The target is a thioredoxin (thiol reductase) from Halobacteriales: MSVSLMDFHADWCGPCKTQDPILDELKNDWGDRFDLEKVNVDEEQDVANEYQVRSLPTLIVENDDGVVERFVGVTQREDIEDALERAGA

The starting antibody Fv, numbered sequentially along each chain: VH: EVKLVESGGGLVQPGGSRKLSCAASGFTFRRYVMAWVRQAPGKGPEWVAFIMRMLGITYYADTVTGRFTISRENAKNTLYLEMSSLRSEDTAMYYCARRGPGDTPGKILQYWGQGTSVTVSS VL: DVVMTQTPLSLPVSLGDQASISCRSSQSLLTSTGNTFLHWYLQKPGQSPKLLIYKVSNRFSGVPDRFSGSGSGTDFTLKISRVEAEDLGVYFCSQSSYIPITFGGGTKLEIK

Predicted starting complex, target first:
């Protein structure tokens, strides 16, 4: 089971800057247990539309079966970790 | 290493049909938008179709709309192109390509296979 | 559709020369989000195209720094500061600012 965490962001998004260090620390600690995918919505608008991303930041936890969890707004590490575990990370 | 291997090409008569396959390896296939691009001899490439990641939303060039169908099987790491009502203008090398997001920002066809040739001739 | 026009069609050079290839689009490639999705590919004989430069001026991984891209709006240039034998082949520009993605007709870089 491959697990990804998608971080939908943009350069103009202030709250995304608050989310970034949380994700950096999480990725550092969890390593290859999941893939961190940063999606700039100004560069990948059709991907953002596919996932119906309407506000930033938005985090999506996804595995081989589909979307496991969606978070809108700055999300704390514990909530992200719970979703990653439910996805099979 | 990213690897894309196309197959299923060959000689076909006008009006005929053909199904191309692309076997993908070296990356998590479901994470990527995939494309078919073709190149007629002596010409620049022409984009044929995109297929989005999990929901499989598709986009087609006007030149192939209604005749070609792009599809994917994420569990098998395989991309397909079903071609019907083939015309001489469809003669080309057909490439499977991986688009971002991820390693390459933007809407970029980052990795291309070696291609499979389709020749439409009577 | 956005038409991509490359000049010259053929560019004969000696090894070690500087080479310059032009690409013009039929409309501005600057998007409403401030991005310009103009890319360059090299297709060596018998091979598929390989990405060289993305978003005007960013070198793709493994691409030597003798390759540089520049331009804005509708006018773009790929430069090779010192041509090596492995640089020979056909260069294509491509835009992905708009669907459909479109490519230029190519510029063949070859030895005089």
């Amino acid at each position: 089971m491959s697990v990804s965490l998608m971080d939908f962001h943009a350069d103009w998004c202030g709250p995304c800057k608050t989310q970034d260090p949380i994700l950096d620390e999480l990725k550092n600690d969890w390593g290859d247990r999941f893939d961190l995918e940063k999606v700039n919505v100004d560069e990948e608008q059709d991907v953002a539309n596919e996932y119906q991303v309407r506000s930033l930041p938005t985090l999506i936890v996804e595995n081989d079966d589909g979307v496991v969890e969606r978070f809108v707004g700055v999300t704390q590490r514990e909530d992200i970790e719970d979703a990653l575990e439910r996805a099979g990370a | 290493e990213v690897k894309l291997v196309e197959s299923g090409g060959g000689l076909v008569q006008p009006g005929g049909s053909r199904k191309l396959s692309c076997a993908a390896s070296g990356f998590t296939f479901r994470r990527y938008v995939m494309a078919w691009v073709r190149q007629a001899p002596g010409k620049g490439p022409e984009w044929v179709a995109f297929i989005m990641r999990m929901l499989g939303i598709t986009y087609y060039a006007d030149t192939v709309t209604g005749r070609f169908t792009i599809s994917r099987e994420n569990a098998k790491n395989t991309l397909y192109l079903e071609m019907s009502s083939l015309r001489s203008e469809d003669t080309a090398m057909y490439y499977c390509a991986r688009r971002g997001p991820g390693d390459t920002p933007g809407k970029i066809l980052q990795y291309w296979g070696q291609g499979t040739s389709v020749t439409v001739s009577s | 559709d956005v038409v991509m026009t490359q000049t010259p069609l053929s560019l004969p050079v000696s090894l070690g020369d500087q080479a310059s290839i032009s690409c013009r689009s039929s409309q501005s490639l600057l998007t409403s989000t401030g991005n310009t999705f103009l890319h360059w590919y090299l297709q060596k004989p018998g091979q598929s195209p390989k990405l060289l430069i993305y978003k005007v001026s960013n070198r793709f991984s493994g691409v030597p720094d003798r390759f540089s891209g520049s331009g804005s709006g509708t006018d773009f240039t790929l430069k090779i500061s010192r041509v090596e034998a492995e640089d020979l082949g056909v260069y294509f520009c491509s835009q992905s600012s708009y669907i459909p993605i479109t490519f230029g007709g190519g510029t063949k870089l070859e030895i005089k």

Every structure and change in binding described here is computed rather than measured.

## VH Gly56→Tyr

With Gly56→Tyr, the predicted interface is likely better than the parent's. This CDR-H2 position only grazes target Glu50, as glycine or as tyrosine, so the contacts do not explain the gain. The mutant becomes the parent.

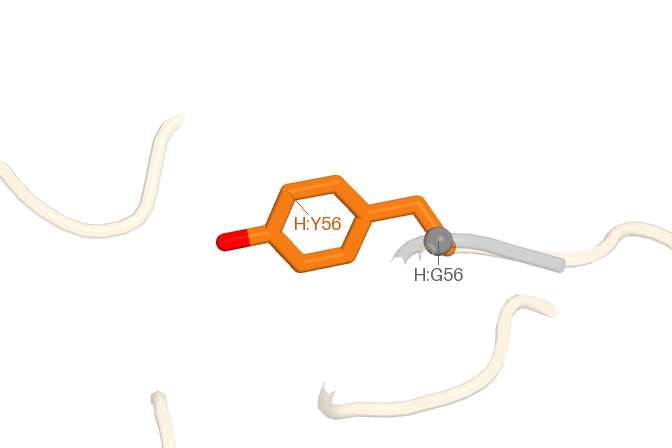
VH Gly56→Tyr, with no target residue close enough to draw; close-ups show old side chains in gray, new ones in orange and target residues in blue. Dashes in these pictures mark polar contacts in a single prediction; the description keeps to bonds found in a majority of the models.

## VH Leu55→Phe and VL Thr33→Ile

For binding, Leu55→Phe with Thr33→Ile is predicted to be detrimental. In CDR-H2, Phe55 keeps leucine's backbone hydrogen bond and packing with target Glu50, and adds contact with target Tyr51. In CDR-L1, Ile33 still touches target Asp42 but lacks the hydroxyl that bonded to its backbone. That loss may outweigh the extra packing, though either substitution could be responsible. Neither is kept.

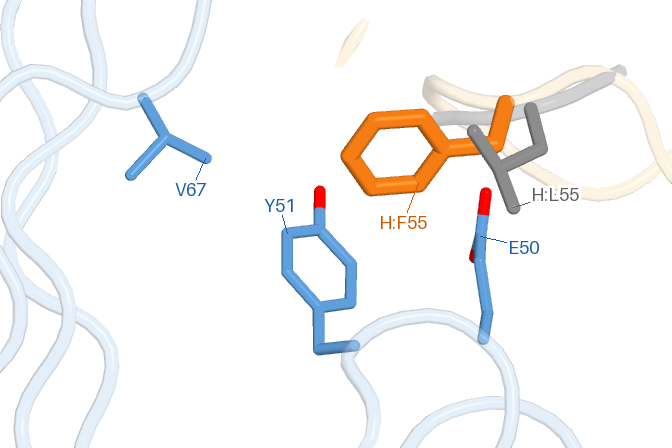
VH Leu55→Phe with target Glu50, Tyr51 and Val67.

## VH Met52→Tyr and Gly106→His

Against the parent, Met52→Tyr with Gly106→His is predicted to make a far poorer binder. Met52 in CDR-H2 lies against Asp46 and Val47 of a target helix, while the Gly106 backbone in CDR-H3 hydrogen-bonds to target Glu44. The mutant cannot be placed reliably on the target. Either ring might crowd its site, and both are dropped.

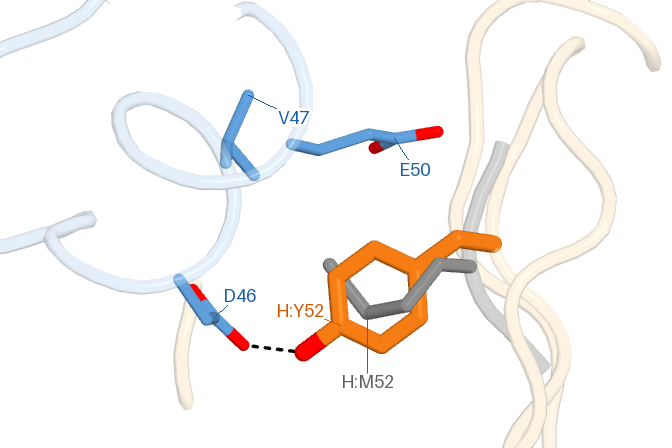
VH Met52→Tyr with target Asp46, Val47 and Glu50.

## VH Arg31→Phe

The modelled interface with Arg31→Phe is likely much worse than the parent's. Arg31 in CDR-H1 forms salt bridges with Asp35 and Glu37 on a target strand. Phenylalanine rests against target Ser4 and Asp35 but offers no countercharge, which probably explains the loss. Neighboring VH Arg30 also loses its hydrogen bond to Ser4. The parent stays.

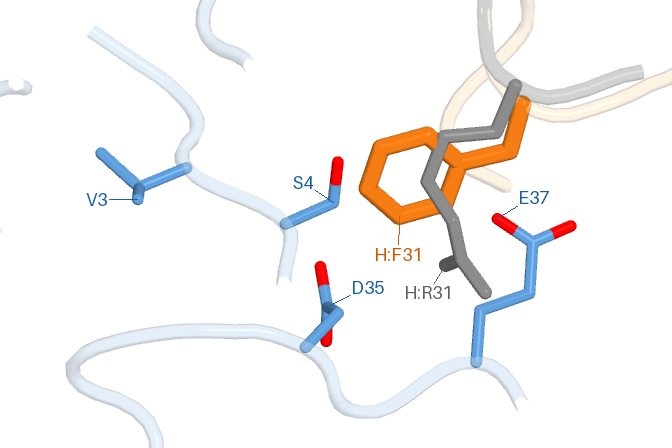
VH Arg31→Phe with target Val3, Ser4, Asp35 and Glu37.

## VH Lys107→Val

Lys107→Val is expected to be strongly detrimental to binding. This CDR-H3 lysine only skirts target Glu43, Glu44 and Asp46, and valine stays loosely near Glu43 and Asp46, so direct contacts explain little. Lysine may attract this acidic cluster from a distance, or valine may alter the loop's shape. Lysine is retained.

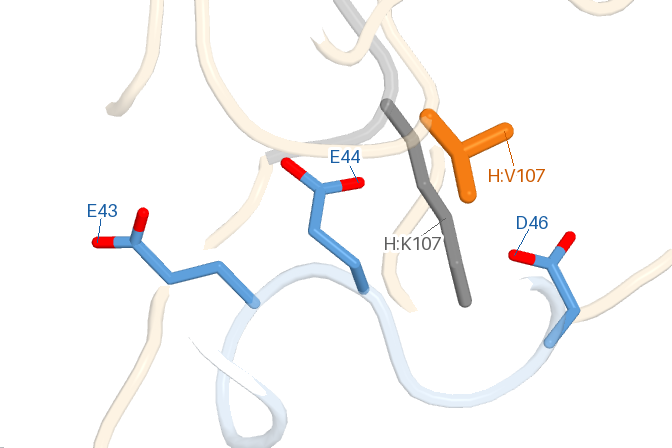
VH Lys107→Val with target Glu43, Glu44 and Asp46.

## VH Thr28→Ser

Thr28→Ser is predicted to leave binding about unchanged. Threonine in CDR-H1 brushes target Ser2 and Asp35, and serine brushes only Ser2. The missing methyl group apparently matters little at this edge, and the parent stands.

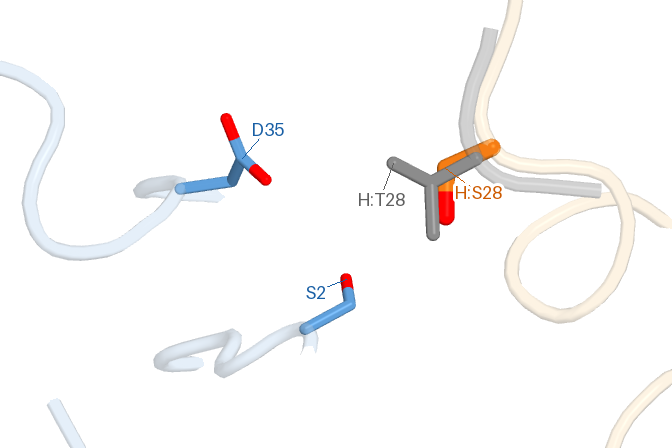
VH Thr28→Ser with target Ser2 and Asp35.

## VL Thr33→Leu

With Thr33→Leu, the computed interface is likely worse than the parent's. Leucine touches target Asp42 and Gln45 but gives up the hydrogen bond to the Asp42 backbone, and VH Pro101 loses contact with target Glu44. Isoleucine lost the same bond, suggesting that this polar target loop prefers a hydroxyl to more hydrocarbon. Threonine stays.

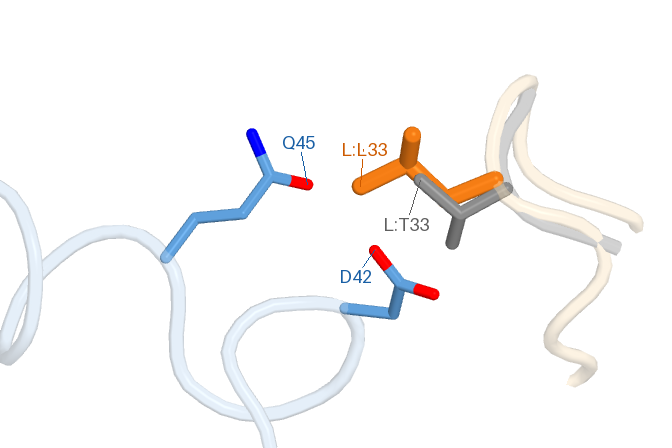
VL Thr33→Leu with target Asp42 and Gln45.

## VH Arg31→Phe and Pro101→Arg

For binding, Arg31→Phe with Pro101→Arg is predicted to be beneficial. Phe31 again trades its salt bridges for packing against target Ser4 and Asp35. In CDR-H3, proline lay against target Val39, Glu44 and Val47, whereas Arg101 reaches target Asp35 and Glu37 and takes over both salt bridges. VH Arg53 loses contact with target Tyr51.

Since Phe31 alone fared so poorly, Arg101 appears to rescue it by supplying the missing charge from another loop. Whether Phe31 itself helps is unknown, as Arg101 is not tried alone. Both carry forward.

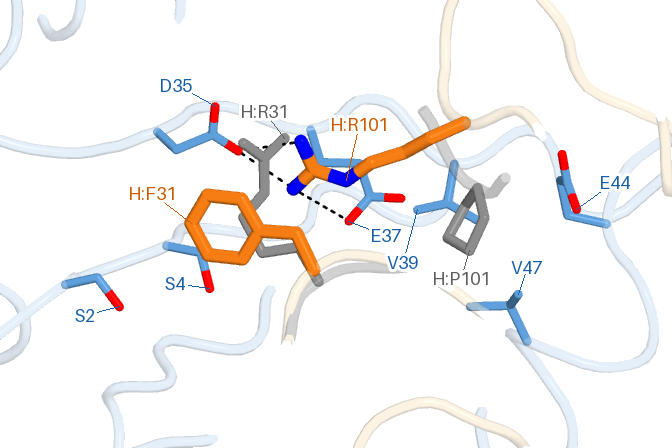
VH Arg31→Phe and Pro101→Arg with target residues including Ser4, Asp35, Glu37 and Val39.

## VH Arg53→Asp

Against this parent, Arg53→Asp is predicted to give a much poorer binder. Arg53 in CDR-H2 forms a salt bridge with target Glu37, and its backbone hydrogen-bonds to target Glu50. With aspartate, no dependable pose emerges, plausibly because the bridge is gone and like charges now meet. It is discarded.

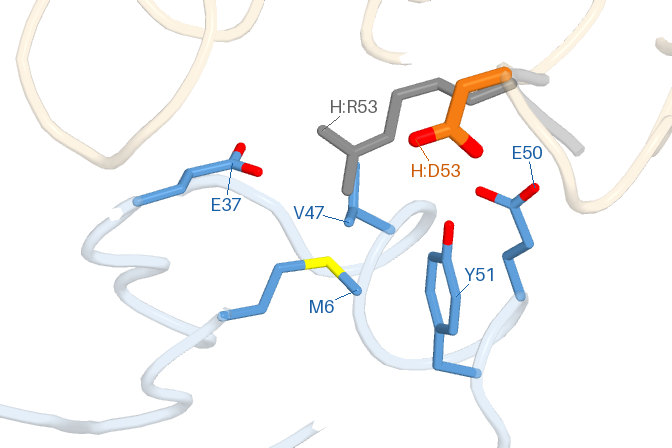
VH Arg53→Asp laid onto the parent's pose, with target Met6, Glu37, Val47, Glu50 and Tyr51.

## VH Ile57→Leu

The predicted interface with Ile57→Leu is about as good as the parent's. Isoleucine in CDR-H2 packs against target Glu50, which leucine scarcely reaches. VH Met54 shifts its packing from target Glu62 to Glu50, perhaps compensating. Isoleucine is kept.

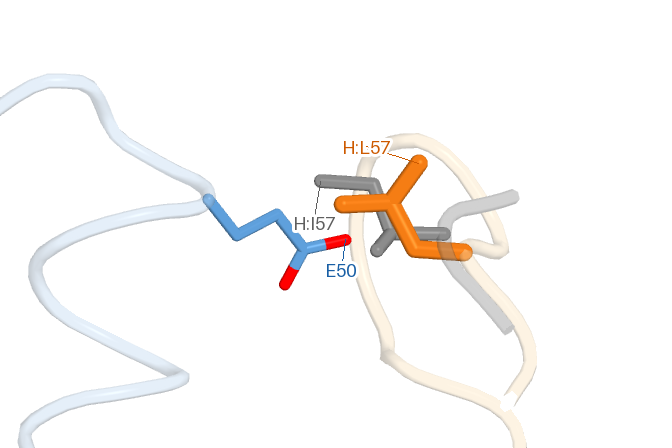
VH Ile57→Leu with target Glu50.

## VH Gln110→Asp

Gln110→Asp is computed to be roughly neutral for binding. Neither residue makes lasting contact with the target from this CDR-H3 position, so the added negative charge is probably too remote to matter. Contacts shuffle around target Glu50 and Glu62, and the parent stays.

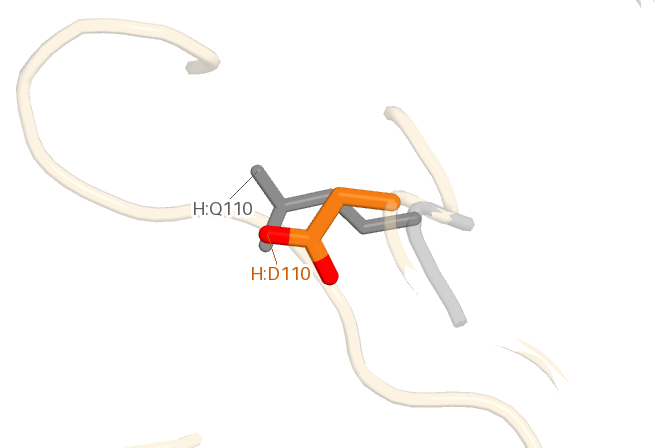
VH Gln110→Asp, with no target residue close enough to draw.

## VH Arg53→His

Arg53→His is predicted to leave the antibody a far poorer binder. Histidine makes a hydrogen bond to target Glu37 in place of the salt bridge, the backbone bond to target Glu50 disappears, and the antibody sits differently. A shorter, mostly uncharged side chain seems unable to hold the parent's pose, so arginine remains.

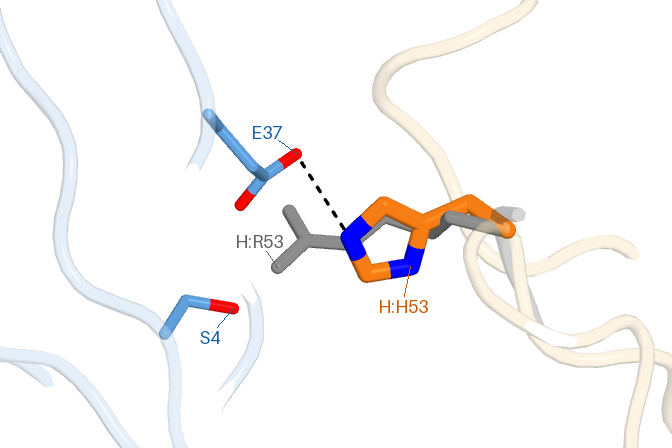
VH Arg53→His with target Ser4 and Glu37, the parent laid onto the new pose.

## VH Arg99→Lys and Gly102→Asp

With Arg99→Lys and Gly102→Asp, both in CDR-H3, the modelled interface is likely worse than the parent's. Arginine's broad guanidinium bridges target Glu44 and Asp46, while lysine holds only Glu44, and VH Lys107 picks up Asp46. Asp102 hydrogen-bonds to the backbone of target Lys38, which glycine only grazed, but brings negative charge toward an acidic surface. Either substitution could account for the loss, and neither is kept.

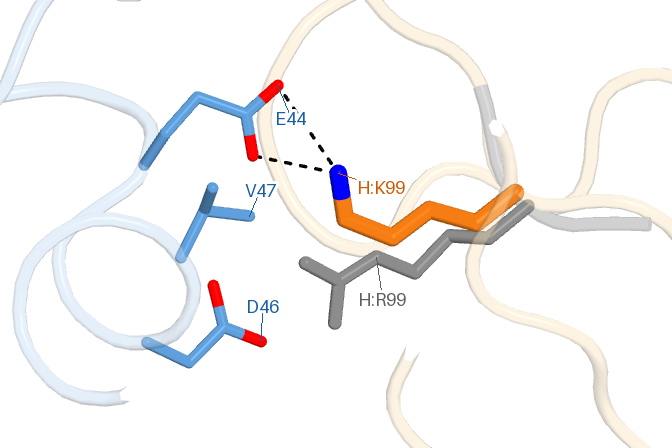
VH Arg99→Lys with target Glu44, Asp46 and Val47.

## VH Arg53→Gly

For binding, Arg53→Gly is predicted to be severely detrimental. Glycine cannot bridge to target Glu37, and no trustworthy pose is found. Because aspartate, histidine and glycine all fare poorly, the shared cause is probably the loss of arginine's reach and positive charge. The parent is unchanged.

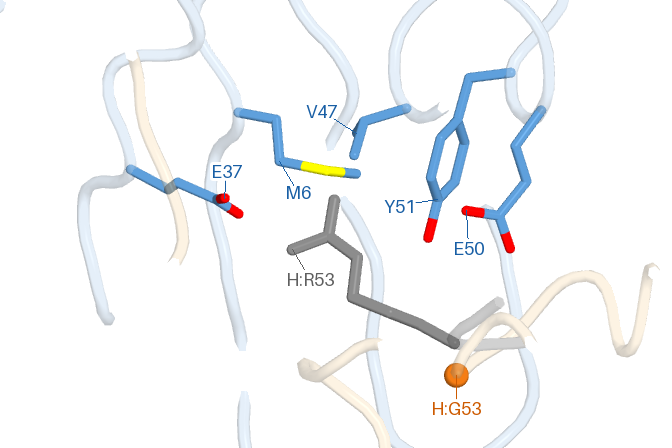
VH Arg53→Gly laid onto the parent's pose, with target Met6, Glu37, Val47, Glu50 and Tyr51.

## VH Pro105→Tyr

Against the parent, Pro105→Tyr is predicted to make a better binder. Proline in CDR-H3 lies against target Glu43 and Glu44, yet tyrosine makes no persistent target contact. Over in CDR-H1, Thr28 gains a hydrogen bond to target Ser2, while Arg30 exchanges its hydrogen bonds with target Ser2 and Glu62 for one to the Asn63 backbone. The benefit may be indirect, with the loss of proline letting the loop and the antibody resettle. This mutant becomes the parent.

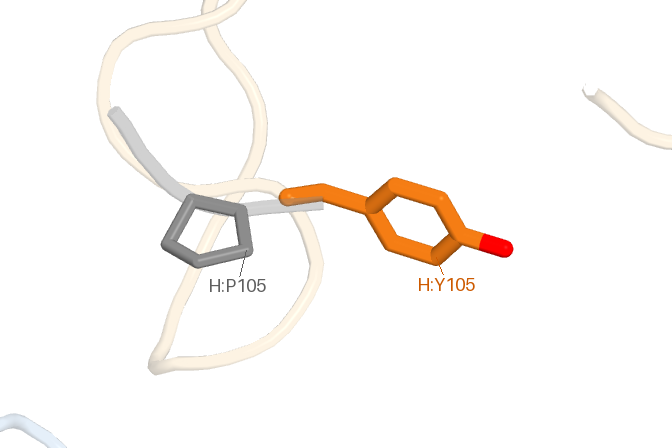
VH Pro105→Tyr, the earlier antibody laid onto the new pose, with no target residue close enough to draw.

## VH Gly100→Phe and VL Thr33→Ala

The predicted interface with Gly100→Phe and Thr33→Ala is likely far worse than the parent's. Gly100 in CDR-H3 just reaches target Glu44, but phenylalanine finds no steady partner, and VH Lys107 loses its packing there. Ala33 still touches target Glu43 but loses threonine's hydrogen bond to it and the contact with target Asp42. A distorted CDR-H3, the missing hydroxyl or both could be responsible. Both substitutions are dropped.

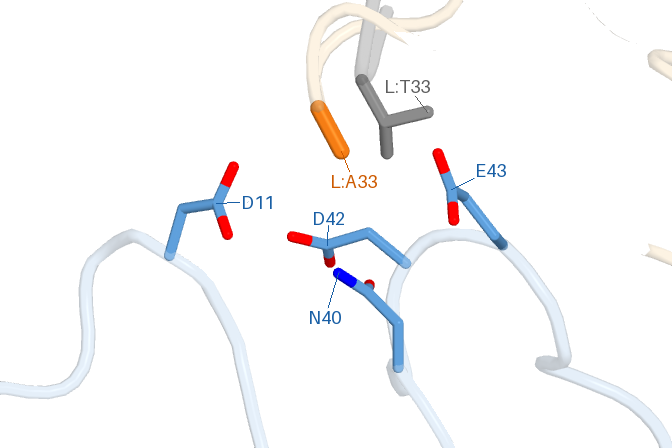
VL Thr33→Ala with target Asp11, Asn40, Asp42 and Glu43.

## The resulting antibody

The best design carries VH Arg31→Phe, Gly56→Tyr, Pro101→Arg and Pro105→Tyr. Its interface is modelled with confidence, and it is predicted to bind far better than the starting antibody.

Its sequence is: VH: EVKLVESGGGLVQPGGSRKLSCAASGFTFRFYVMAWVRQAPGKGPEWVAFIMRMLYITYYADTVTGRFTISRENAKNTLYLEMSSLRSEDTAMYYCARRGRGDTYGKILQYWGQGTSVTVSS VL: DVVMTQTPLSLPVSLGDQASISCRSSQSLLTSTGNTFLHWYLQKPGQSPKLLIYKVSNRFSGVPDRFSGSGSGTDFTLKISRVEAEDLGVYFCSQSSYIPITFGGGTKLEIK

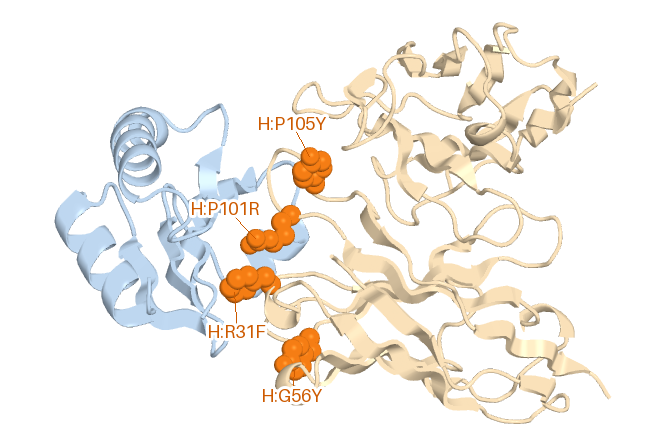
The whole final complex, with the target pale blue, the antibody pale orange and side chains that differ from the start as orange spheres.

## What this target wants

The predictions favor long, positively charged side chains facing this acidic surface. VH Arg53 pairs with target Glu37 and Glu62, Arg101 with Asp35 and Glu37, Arg99 with Glu44 and Asp46, and Arg30 with Glu62. VH Lys107 is also worth keeping near target Glu43 and Glu44.

Around these charges, VH Met52, Met54, Leu55 and Ile57 cover the target helix at Asp46 to Tyr51, and VL Thr33 offers a hydroxyl to the loop at Asp42 and Glu43. Tyrosine is favored at VH 56 and 105, although direct contacts explain neither.

The models argue against replacing VH Arg53, putting nonpolar residues at VL 33 or VH 107, and leaving target Asp35 and Glu37 short of a positive partner: VH Phe31 is favored only alongside Arg101. Bulky rings at VH 52, 100 and 106 are also suspect, though each is tried only together with another substitution.